User: How does this starting nanobody sit on its target, a putative pre-16S rRNA nuclease from Aquificaceae?

Nanobody: QVQLQESGGGLVQAGGSLRLSCTASGRTRSVNYMGWFRQAPGKDREFVAAISLIRGSTDNAGSVKGRFTISRDNAKNTVYLQMNSLKPEDTAVYYCAASRYPRLSDPDDVDYWGQGTQVTVSS

Target: MKVLALDYGSKRIGLALGDTSLNIASPLGVFENREGVVEKIRNLISEYRVSLLIVGLPLTPRGQKGQRAKEVEEFVKKLRESLPEEIELLMWDERYTTKEAYWLLQDLPPTKRKKLKDSLSAYIILKEYLESL

Predicted starting complex, target first:
């Protein structure tokens, strides 16, 4: 199945696309976080026939929802209102990113590294998801 | 849009064991954590145990640590609570709980509740 990972930021949203059957992930760069971004994401989901959306959740070290986590929740609410009901959404805990995920990034081709600078967190989320399967 | 169904409750003598099961149905890919809360008569619901459906990590309330073990079977969308060395104080209605967020430690974390199953521990 096709999976899209999002790293929400107040100014930019990082993106990565993956396929669980092929066990591959690719960074897609960023969208600017301004009016119309939800529609851009919906169009991407439709174009690539994404069935699962993974959104990073920046919890505090104690596991509480801080201000940034609440902003992500508001964004996710808007996304859900715009998406077909069959698209599933998974919140991803960012507190447990491992060194192993960063080492895998070092082996990417130069062209993928350029996109990676802009979407590193989304790519890491997606790689960790694929490894959790 | 997630439904939870508990089973396995009943009457047991002190020192005995029970195993509770909870099966999730519906949009289960959005569920991060599943676990158990319990409510004794006249008390608030309290956390018992939880497991991450993603990472497999577990957490137990101090009062049941070493006696209760939570586990999962993701292929069946089911979590289990193995309750050993049961005490009369463990008598309560046990509720399955699920959270879409990667935490489950108090009732405010819960997005979906089960109907509850009675556990009664006689002395």
């Amino acid at each position: 199945m096709k999976v899209l990972a999002l790293d929400y930021g107040s100014k930019r949203i990082g993106l990565a696309l993956g396929d669980t059957s092929l066990n591959i992930a690719s960074p897609l760069g960023v969208f600017e976080n301004r009016e119309g971004v939800v529609e851009k994401i919906r169009n991407l989901i439709s174009e690539y026939r994404v069935s699962l959306l993974i959104v990073g959740l920046p919890l505090t070290p104690r596991g509480q929802k801080g201000q940034r986590a609440k902003e992500v929740e508001e964004f996710v609410k808007k996304l859900r209102e715009s998406l077909p009901e069959e698209i599933e959404l998974l919140m991803w805990d960012e507190r447990y990113t491992t060194k192993e995920a960063y080492w895998l990034l070092q082996d990417l081709p130069p062209t993928k590294r350029k996109k990676l600078k802009d979407s590193l967190s989304a790519y890491i989320i997606l790689k960790e998801y694929l490894e959790s399967l | 849009q997630v439904q939870l169904q508990e089973s396995g409750g009943g009457l047991v003598q002190a020192g005995g064991s029970l195993r509770l099961s909870c099966t999730a149905s519906g949009r289960t890919r959005s569920v991060n954590y599943m676990g158990w809360f319990r409510q004794a008569p006249g008390k608030d619901r309290e956390f018992v145990a939880a497991i991450s459906l993603i990472r497999g990590s577990t957490d137990n309330a101090g009062s049941v640590k070493g006696r209760f073990t939570i586990s999962r079977d993701n292929a069946k969308n089911t979590v289990y609570l193995q309750m050993n060395s049961l005490k009369p104080e463990d008598t309560a209605v046990y509720y399955c709980a699920a959270s879409r967020y990667p935490r489950l430690s108090d009732p405010d974390d819960v997005d979906y509740w089960g109907q509850g199953t009675q556990v009664t521990v006689s002395s």

Advisor: It lies along the target's strand residues 88 to 93. Numbering each chain sequentially, Arg29 in CDR1 forms a salt bridge with target Glu88, and Ile54 in CDR2 rests on target Trp92. In CDR3, Tyr101 and Pro102 cover target Leu57 and Met91. All structures and binding outcomes here are computational estimates, not measurements.

User: What happens in the first round, with nanobody substitutions Arg29 to Lys and Asn32 to Ile?

Advisor: The pair is predicted to impair binding. Arg29 contacts target Met1 and Glu88, while Asn32 hydrogen-bonds to the backbone of target Met91, which an isoleucine side chain cannot do. The variant has no reliable placement, and neither substitution can be blamed alone.

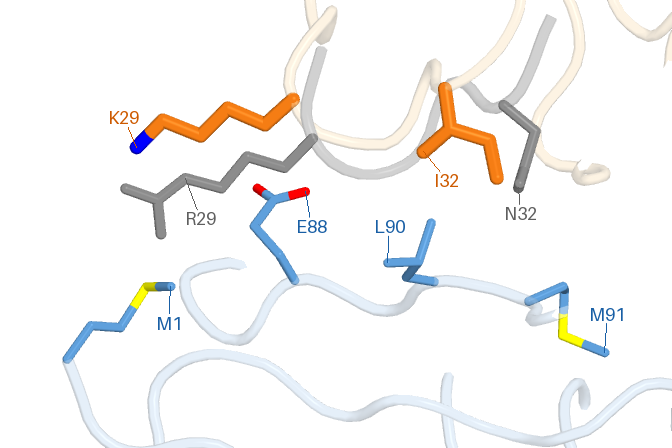
Arg29 to Lys and Asn32 to Ile near target Met1, Glu88 and Met91, with old side chains gray, new ones orange and target residues blue. The close-ups each come from a single predicted structure, whose polar contacts are dashed; the text goes by what most predictions agree on, which may be fewer bonds.

User: What about Tyr101 to Leu?

Advisor: This is predicted to improve binding, and it becomes the current lead. Leucine keeps tyrosine's contact with target Met91 but gives up Leu57 and the hydrogen bond to Glu73. Gains elsewhere may compensate: binder Arg27 and Thr28 engage target Glu88, and binder Arg100 settles against target Arg80.

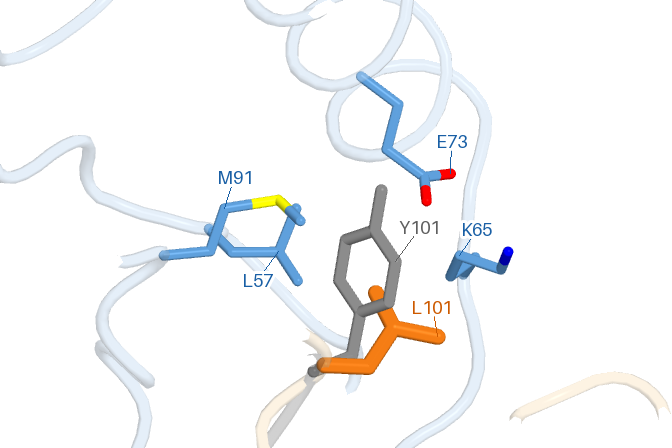
Tyr101 to Leu beside target Leu57, Glu73 and Met91.

User: And Arg103 to Tyr?

Advisor: The variant is predicted to bind far worse. Arginine hydrogen-bonds to the backbone of target Gly63 and lies against Lys65 despite their shared positive charge. With tyrosine, the binding arrangement is uncertain, so that hold on the target's loop may matter.

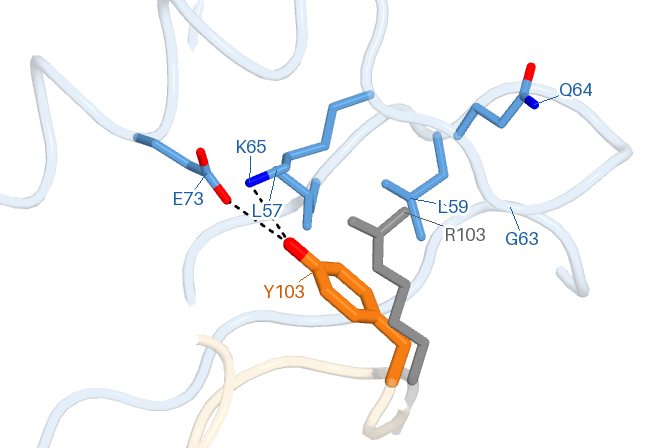
Arg103 to Tyr near target Gly63, Lys65 and Glu73.

User: How do Thr28 to Gly and Arg55 to Tyr fare?

Advisor: Together they are predicted to diminish binding sharply. In the current lead, Thr28's backbone bonds to target Glu88, and Arg55 leans on target Tyr96. The variant cannot be placed with confidence, leaving each substitution's part unclear.

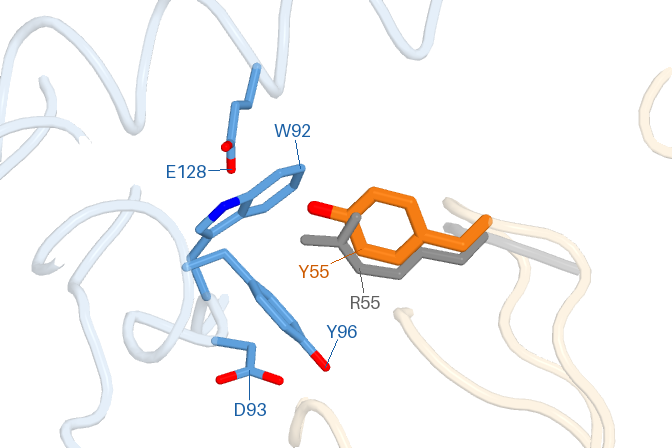
Arg55 to Tyr among target Trp92, Asp93, Tyr96 and Glu128.

User: What does Arg29 to Ala do?

Advisor: It is predicted to impair binding severely. Alanine cannot form arginine's salt bridge with target Glu88 and offers less surface to Met1. That is a plausible cause, though no dependable structure emerges to show it.

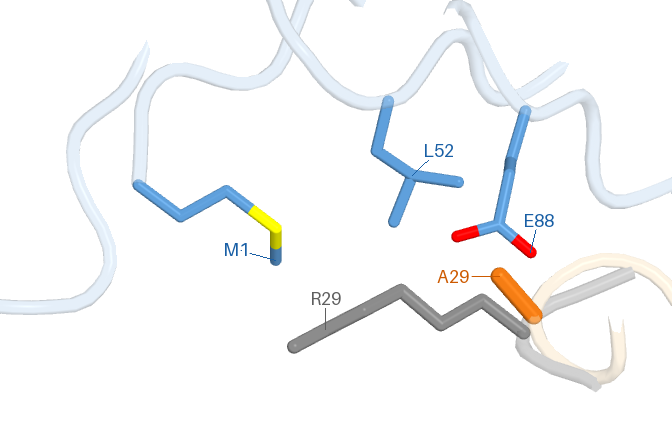
Arg29 to Ala, overlaid on the earlier design's pose, near target Met1, Leu52 and Glu88.

User: And Leu101 to Ala?

Advisor: This design is predicted to bind worse. Leucine sits against target Met91, whereas alanine only grazes it, suggesting that this hydrophobic patch needs more than a methyl group.

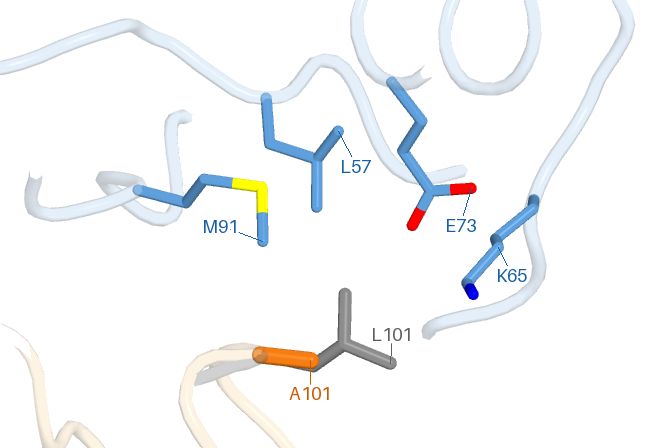
Leu101 to Ala facing target Leu57 and Met91.

User: What if Arg29 to Ala comes with Leu101 to Tyr?

Advisor: The combination is predicted to diminish binding, so the current lead still carries only Leu101. The salt bridge disappears, and Ala29 merely brushes target Met1, Leu52, Glu88 and Leu90. Tyr101 regains target Leu57 and the bond to Glu73, which may explain why the drop is smaller than with Ala29 alone.

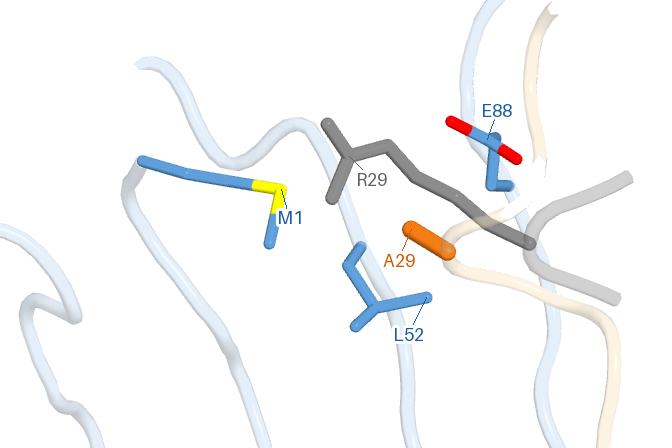
Arg29 to Ala beside target Met1, Leu52 and Glu88.

User: How about Ile54 to Phe with Arg100 to Asn?

Advisor: These are predicted to boost binding, and both carry forward. Where isoleucine touches target Trp92, the larger phenylalanine also reaches Leu90, Tyr129 and Ser132. Asn100 removes a positive charge near target Arg80 and hydrogen-bonds to the backbones of Leu89 and Met91. Fuller hydrophobic packing and less repulsion could both help, but this round cannot separate them.

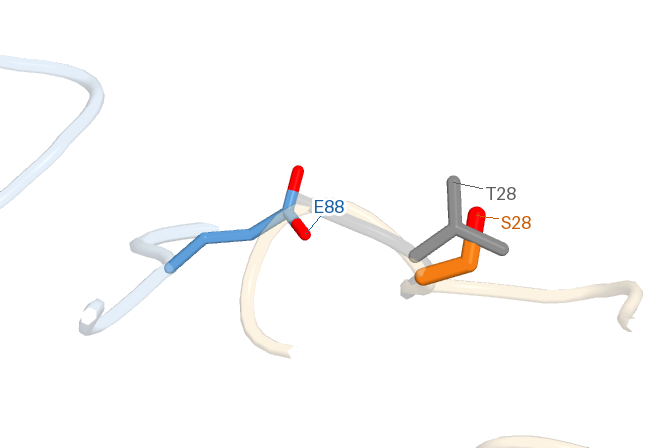
Thr28 to Ser beside target Glu88, a separate substitution discussed next.

User: Before that pair, with the current lead still carrying only Leu101, what does Thr28 to Ser do?

Advisor: It is predicted to bind much worse and is dropped, so Phe54 and Asn100 arrive with Thr28 intact. Threonine bonds to target Glu88 through its backbone, which serine shares, yet the variant has no trustworthy placement. The contacts do not explain this result.

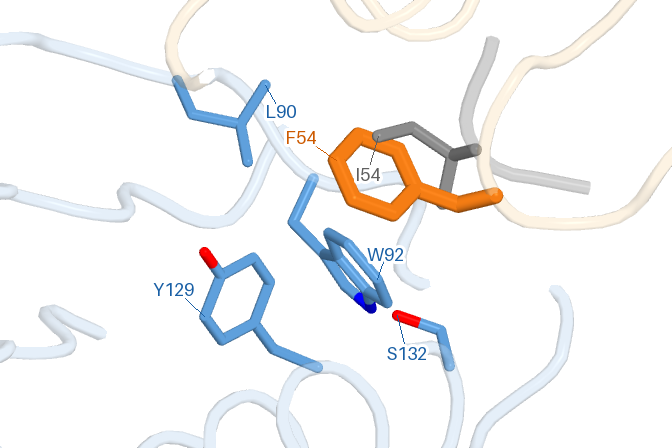
Ile54 to Phe among target Leu90, Trp92, Tyr129 and Ser132.

User: With Phe54 and Asn100 in place, what comes of Ser30 to Gly and Leu101 to Tyr?

Advisor: The result is predicted to bind better and becomes the current lead. Gly30, like serine, only skims the target strand. Tyr101 extends beyond target Met91 to Leu57, Leu59, Lys65 and Glu73, while the backbones of binder Thr28 and Arg29 bond to target Glu88. Since leucine beats tyrosine in the starting design, the preference here probably depends on the surrounding substitutions, or Gly30 supplies the gain.

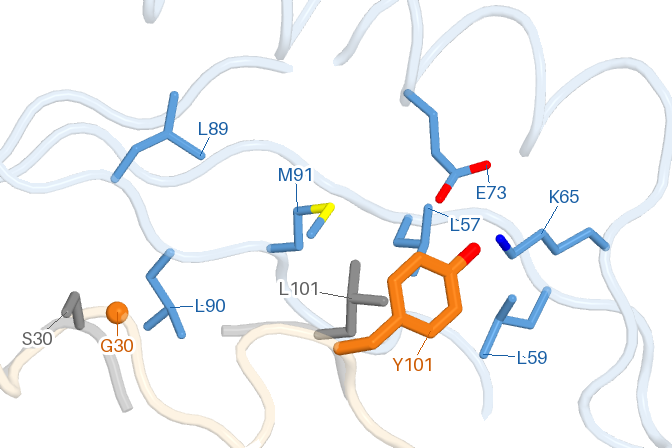
Leu101 to Tyr and Ser30 to Gly with target Leu57, Lys65, Glu73, Leu90 and Met91.

User: What does Arg29 to Ala do in this design?

Advisor: It is predicted to impair binding. Alanine keeps the backbone bond to target Glu88 and nestles against Met1 and Leu52, but the salt bridge goes, as does binder Arg55's bond to target Asp93. The new packing apparently falls short of replacing them.

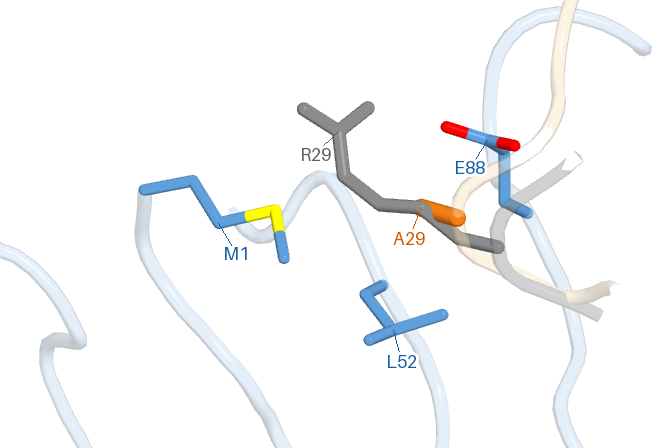
Arg29 to Ala near target Met1, Leu52 and Glu88.

User: And Arg103 to Tyr here?

Advisor: That is predicted to diminish binding greatly. Tyrosine removes the like-charge pairing with target Lys65, touches Leu57 and Leu59, and bonds to Glu73. However, binder Tyr101 loses target Leu59 and Lys65, so the two rings may compete for one patch.

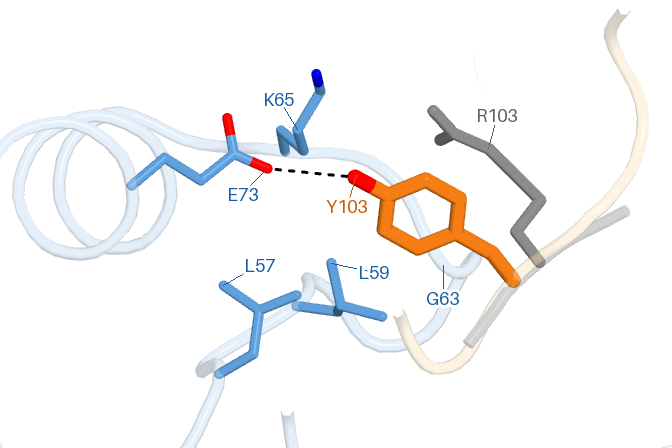
Arg103 to Tyr among target Leu57, Leu59, Lys65 and Glu73.

User: What about Thr28 to Val with Phe54 to Met?

Advisor: This variant is predicted to bind far worse. Val28 preserves the backbone bond to target Glu88. Met54 keeps target Leu90 and Trp92 but loses Tyr129. A flexible chain may fill that aromatic patch less well than a ring, although valine could also contribute, given the sensitivity of position 28.

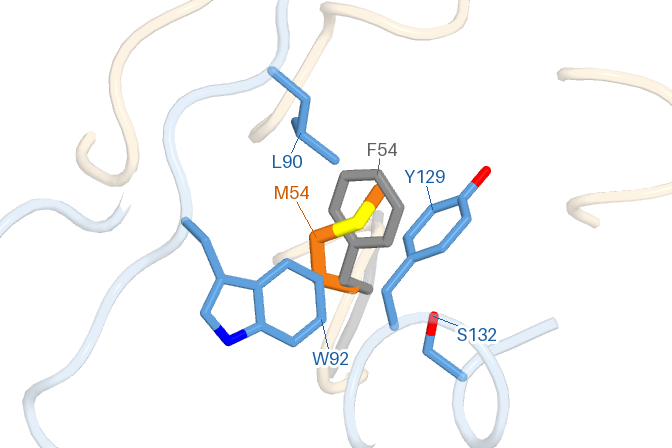
Phe54 to Met beside target Leu90, Trp92 and Tyr129.

User: How does a round with Arg29 to Ala, Tyr33 to Ser and Ser52 to Asn turn out?

Advisor: The trio is predicted to improve binding, giving a new current lead. Ala29 loses the salt bridge but retains its backbone bond to target Glu88, and binder Gly30 adds another. Binder Asn32 and Arg55 gain packing against target Leu90 and Trp92, respectively. Positions 33 and 52 have no consistent target contact before or after. Because Ala29 alone is unfavorable, one or both probably help indirectly, perhaps by reshaping the loops.

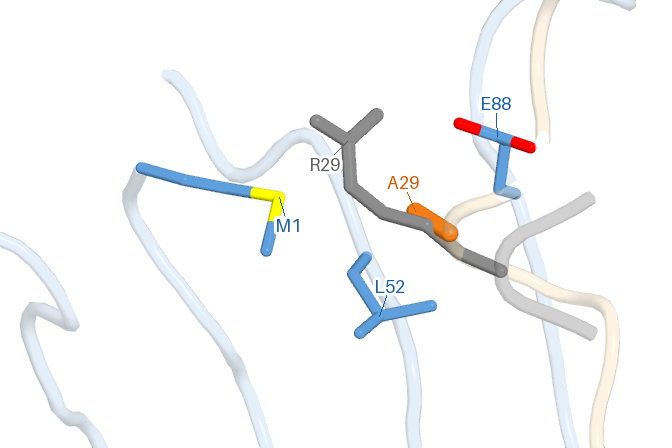
Arg29 to Ala alongside target Met1, Leu52 and Glu88.

User: And Asn100 to Ser?

Advisor: Serine is predicted to boost binding and is kept. It preserves asparagine's packing against target Leu90 and the backbone bond with Met91, and adds a hydrogen bond to Arg80. A small, neutral hydroxyl seems well suited to that positive neighbor.

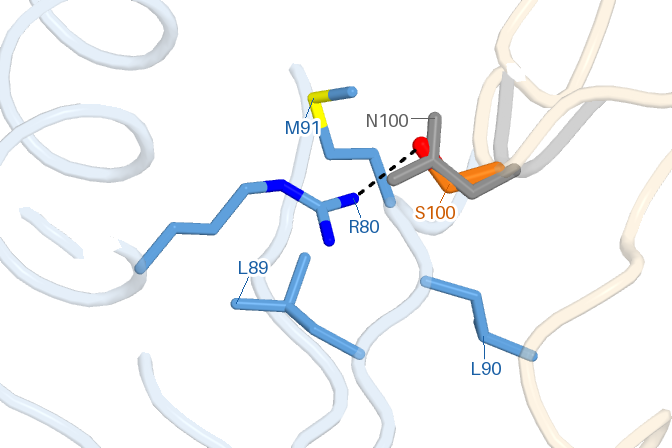
Asn100 to Ser near target Arg80, Leu90 and Met91.

User: What does Pro102 to Leu do?

Advisor: It is predicted to impair binding heavily and is not kept. Proline fits against target Leu57, Met91 and Asp93, whereas the leucine variant has no reliable bound arrangement. Proline's rigid ring may hold CDR3 in the shape this surface needs.

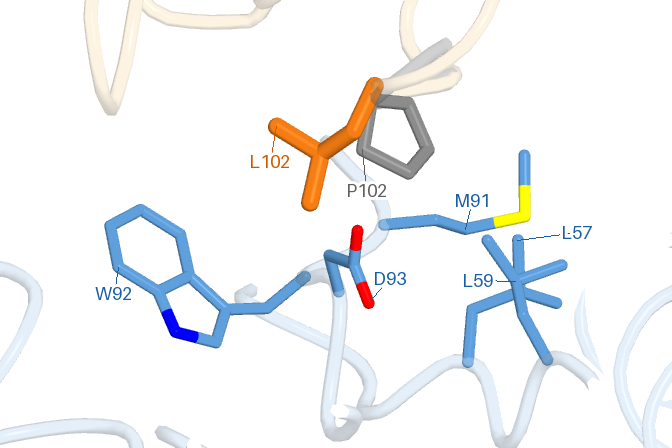
Pro102 to Leu, overlaid on the earlier design's pose, near target Leu57, Met91 and Asp93.

User: Which design is best overall?

Advisor: The one from the Asn100 to Ser round, which is predicted to bind far better than the start, with a confidently modelled interface. It carries Ala29, Gly30, Ser33, Asn52, Phe54 and Ser100, with position 101 back to tyrosine.

Final design: QVQLQESGGGLVQAGGSLRLSCTASGRTAGVNSMGWFRQAPGKDREFVAAINLFRGSTDNAGSVKGRFTISRDNAKNTVYLQMNSLKPEDTAVYYCAASSYPRLSDPDDVDYWGQGTQVTVSS

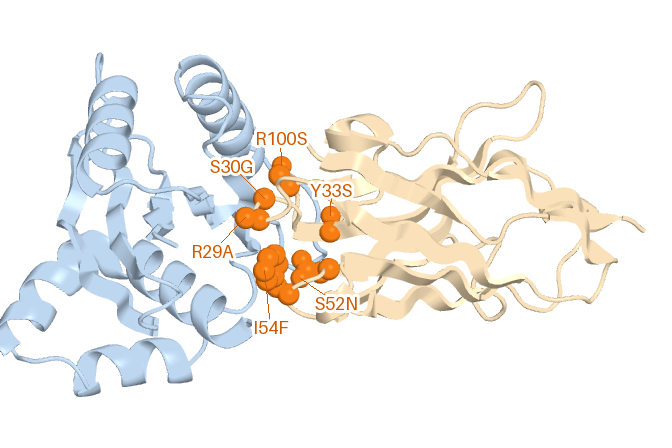
The final complex, with the target pale blue, the binder pale orange and side chains that differ from the start as orange spheres.

User: So what does this target want from a binder?

Advisor: The predictions favor hydrogen bonds along the target strand, flanked by hydrophobic packing. The binder's backbone at 29 and 30 holds target Glu88, while binder Asn32 and Ser100 bond to target Met91's backbone. Position 100 does best small and polar beside target Arg80. On one flank, the favored designs put an aromatic ring at 54 against target Leu90, Trp92 and Tyr129, with binder Arg55 pairing with target Glu128. On the other, they use a bulky residue at 101 and proline at 102 over target Leu57 and Met91, with binder Arg103 reaching the backbone of target Gly63.

They disfavor alanine at binder position 101, leucine at 102, tyrosine at 103 and every tested design that replaces Thr28. Removing Arg29's salt bridge is predicted to pay off only alongside Ser33 and Asn52, so each substitution needs judging in the design that carries it.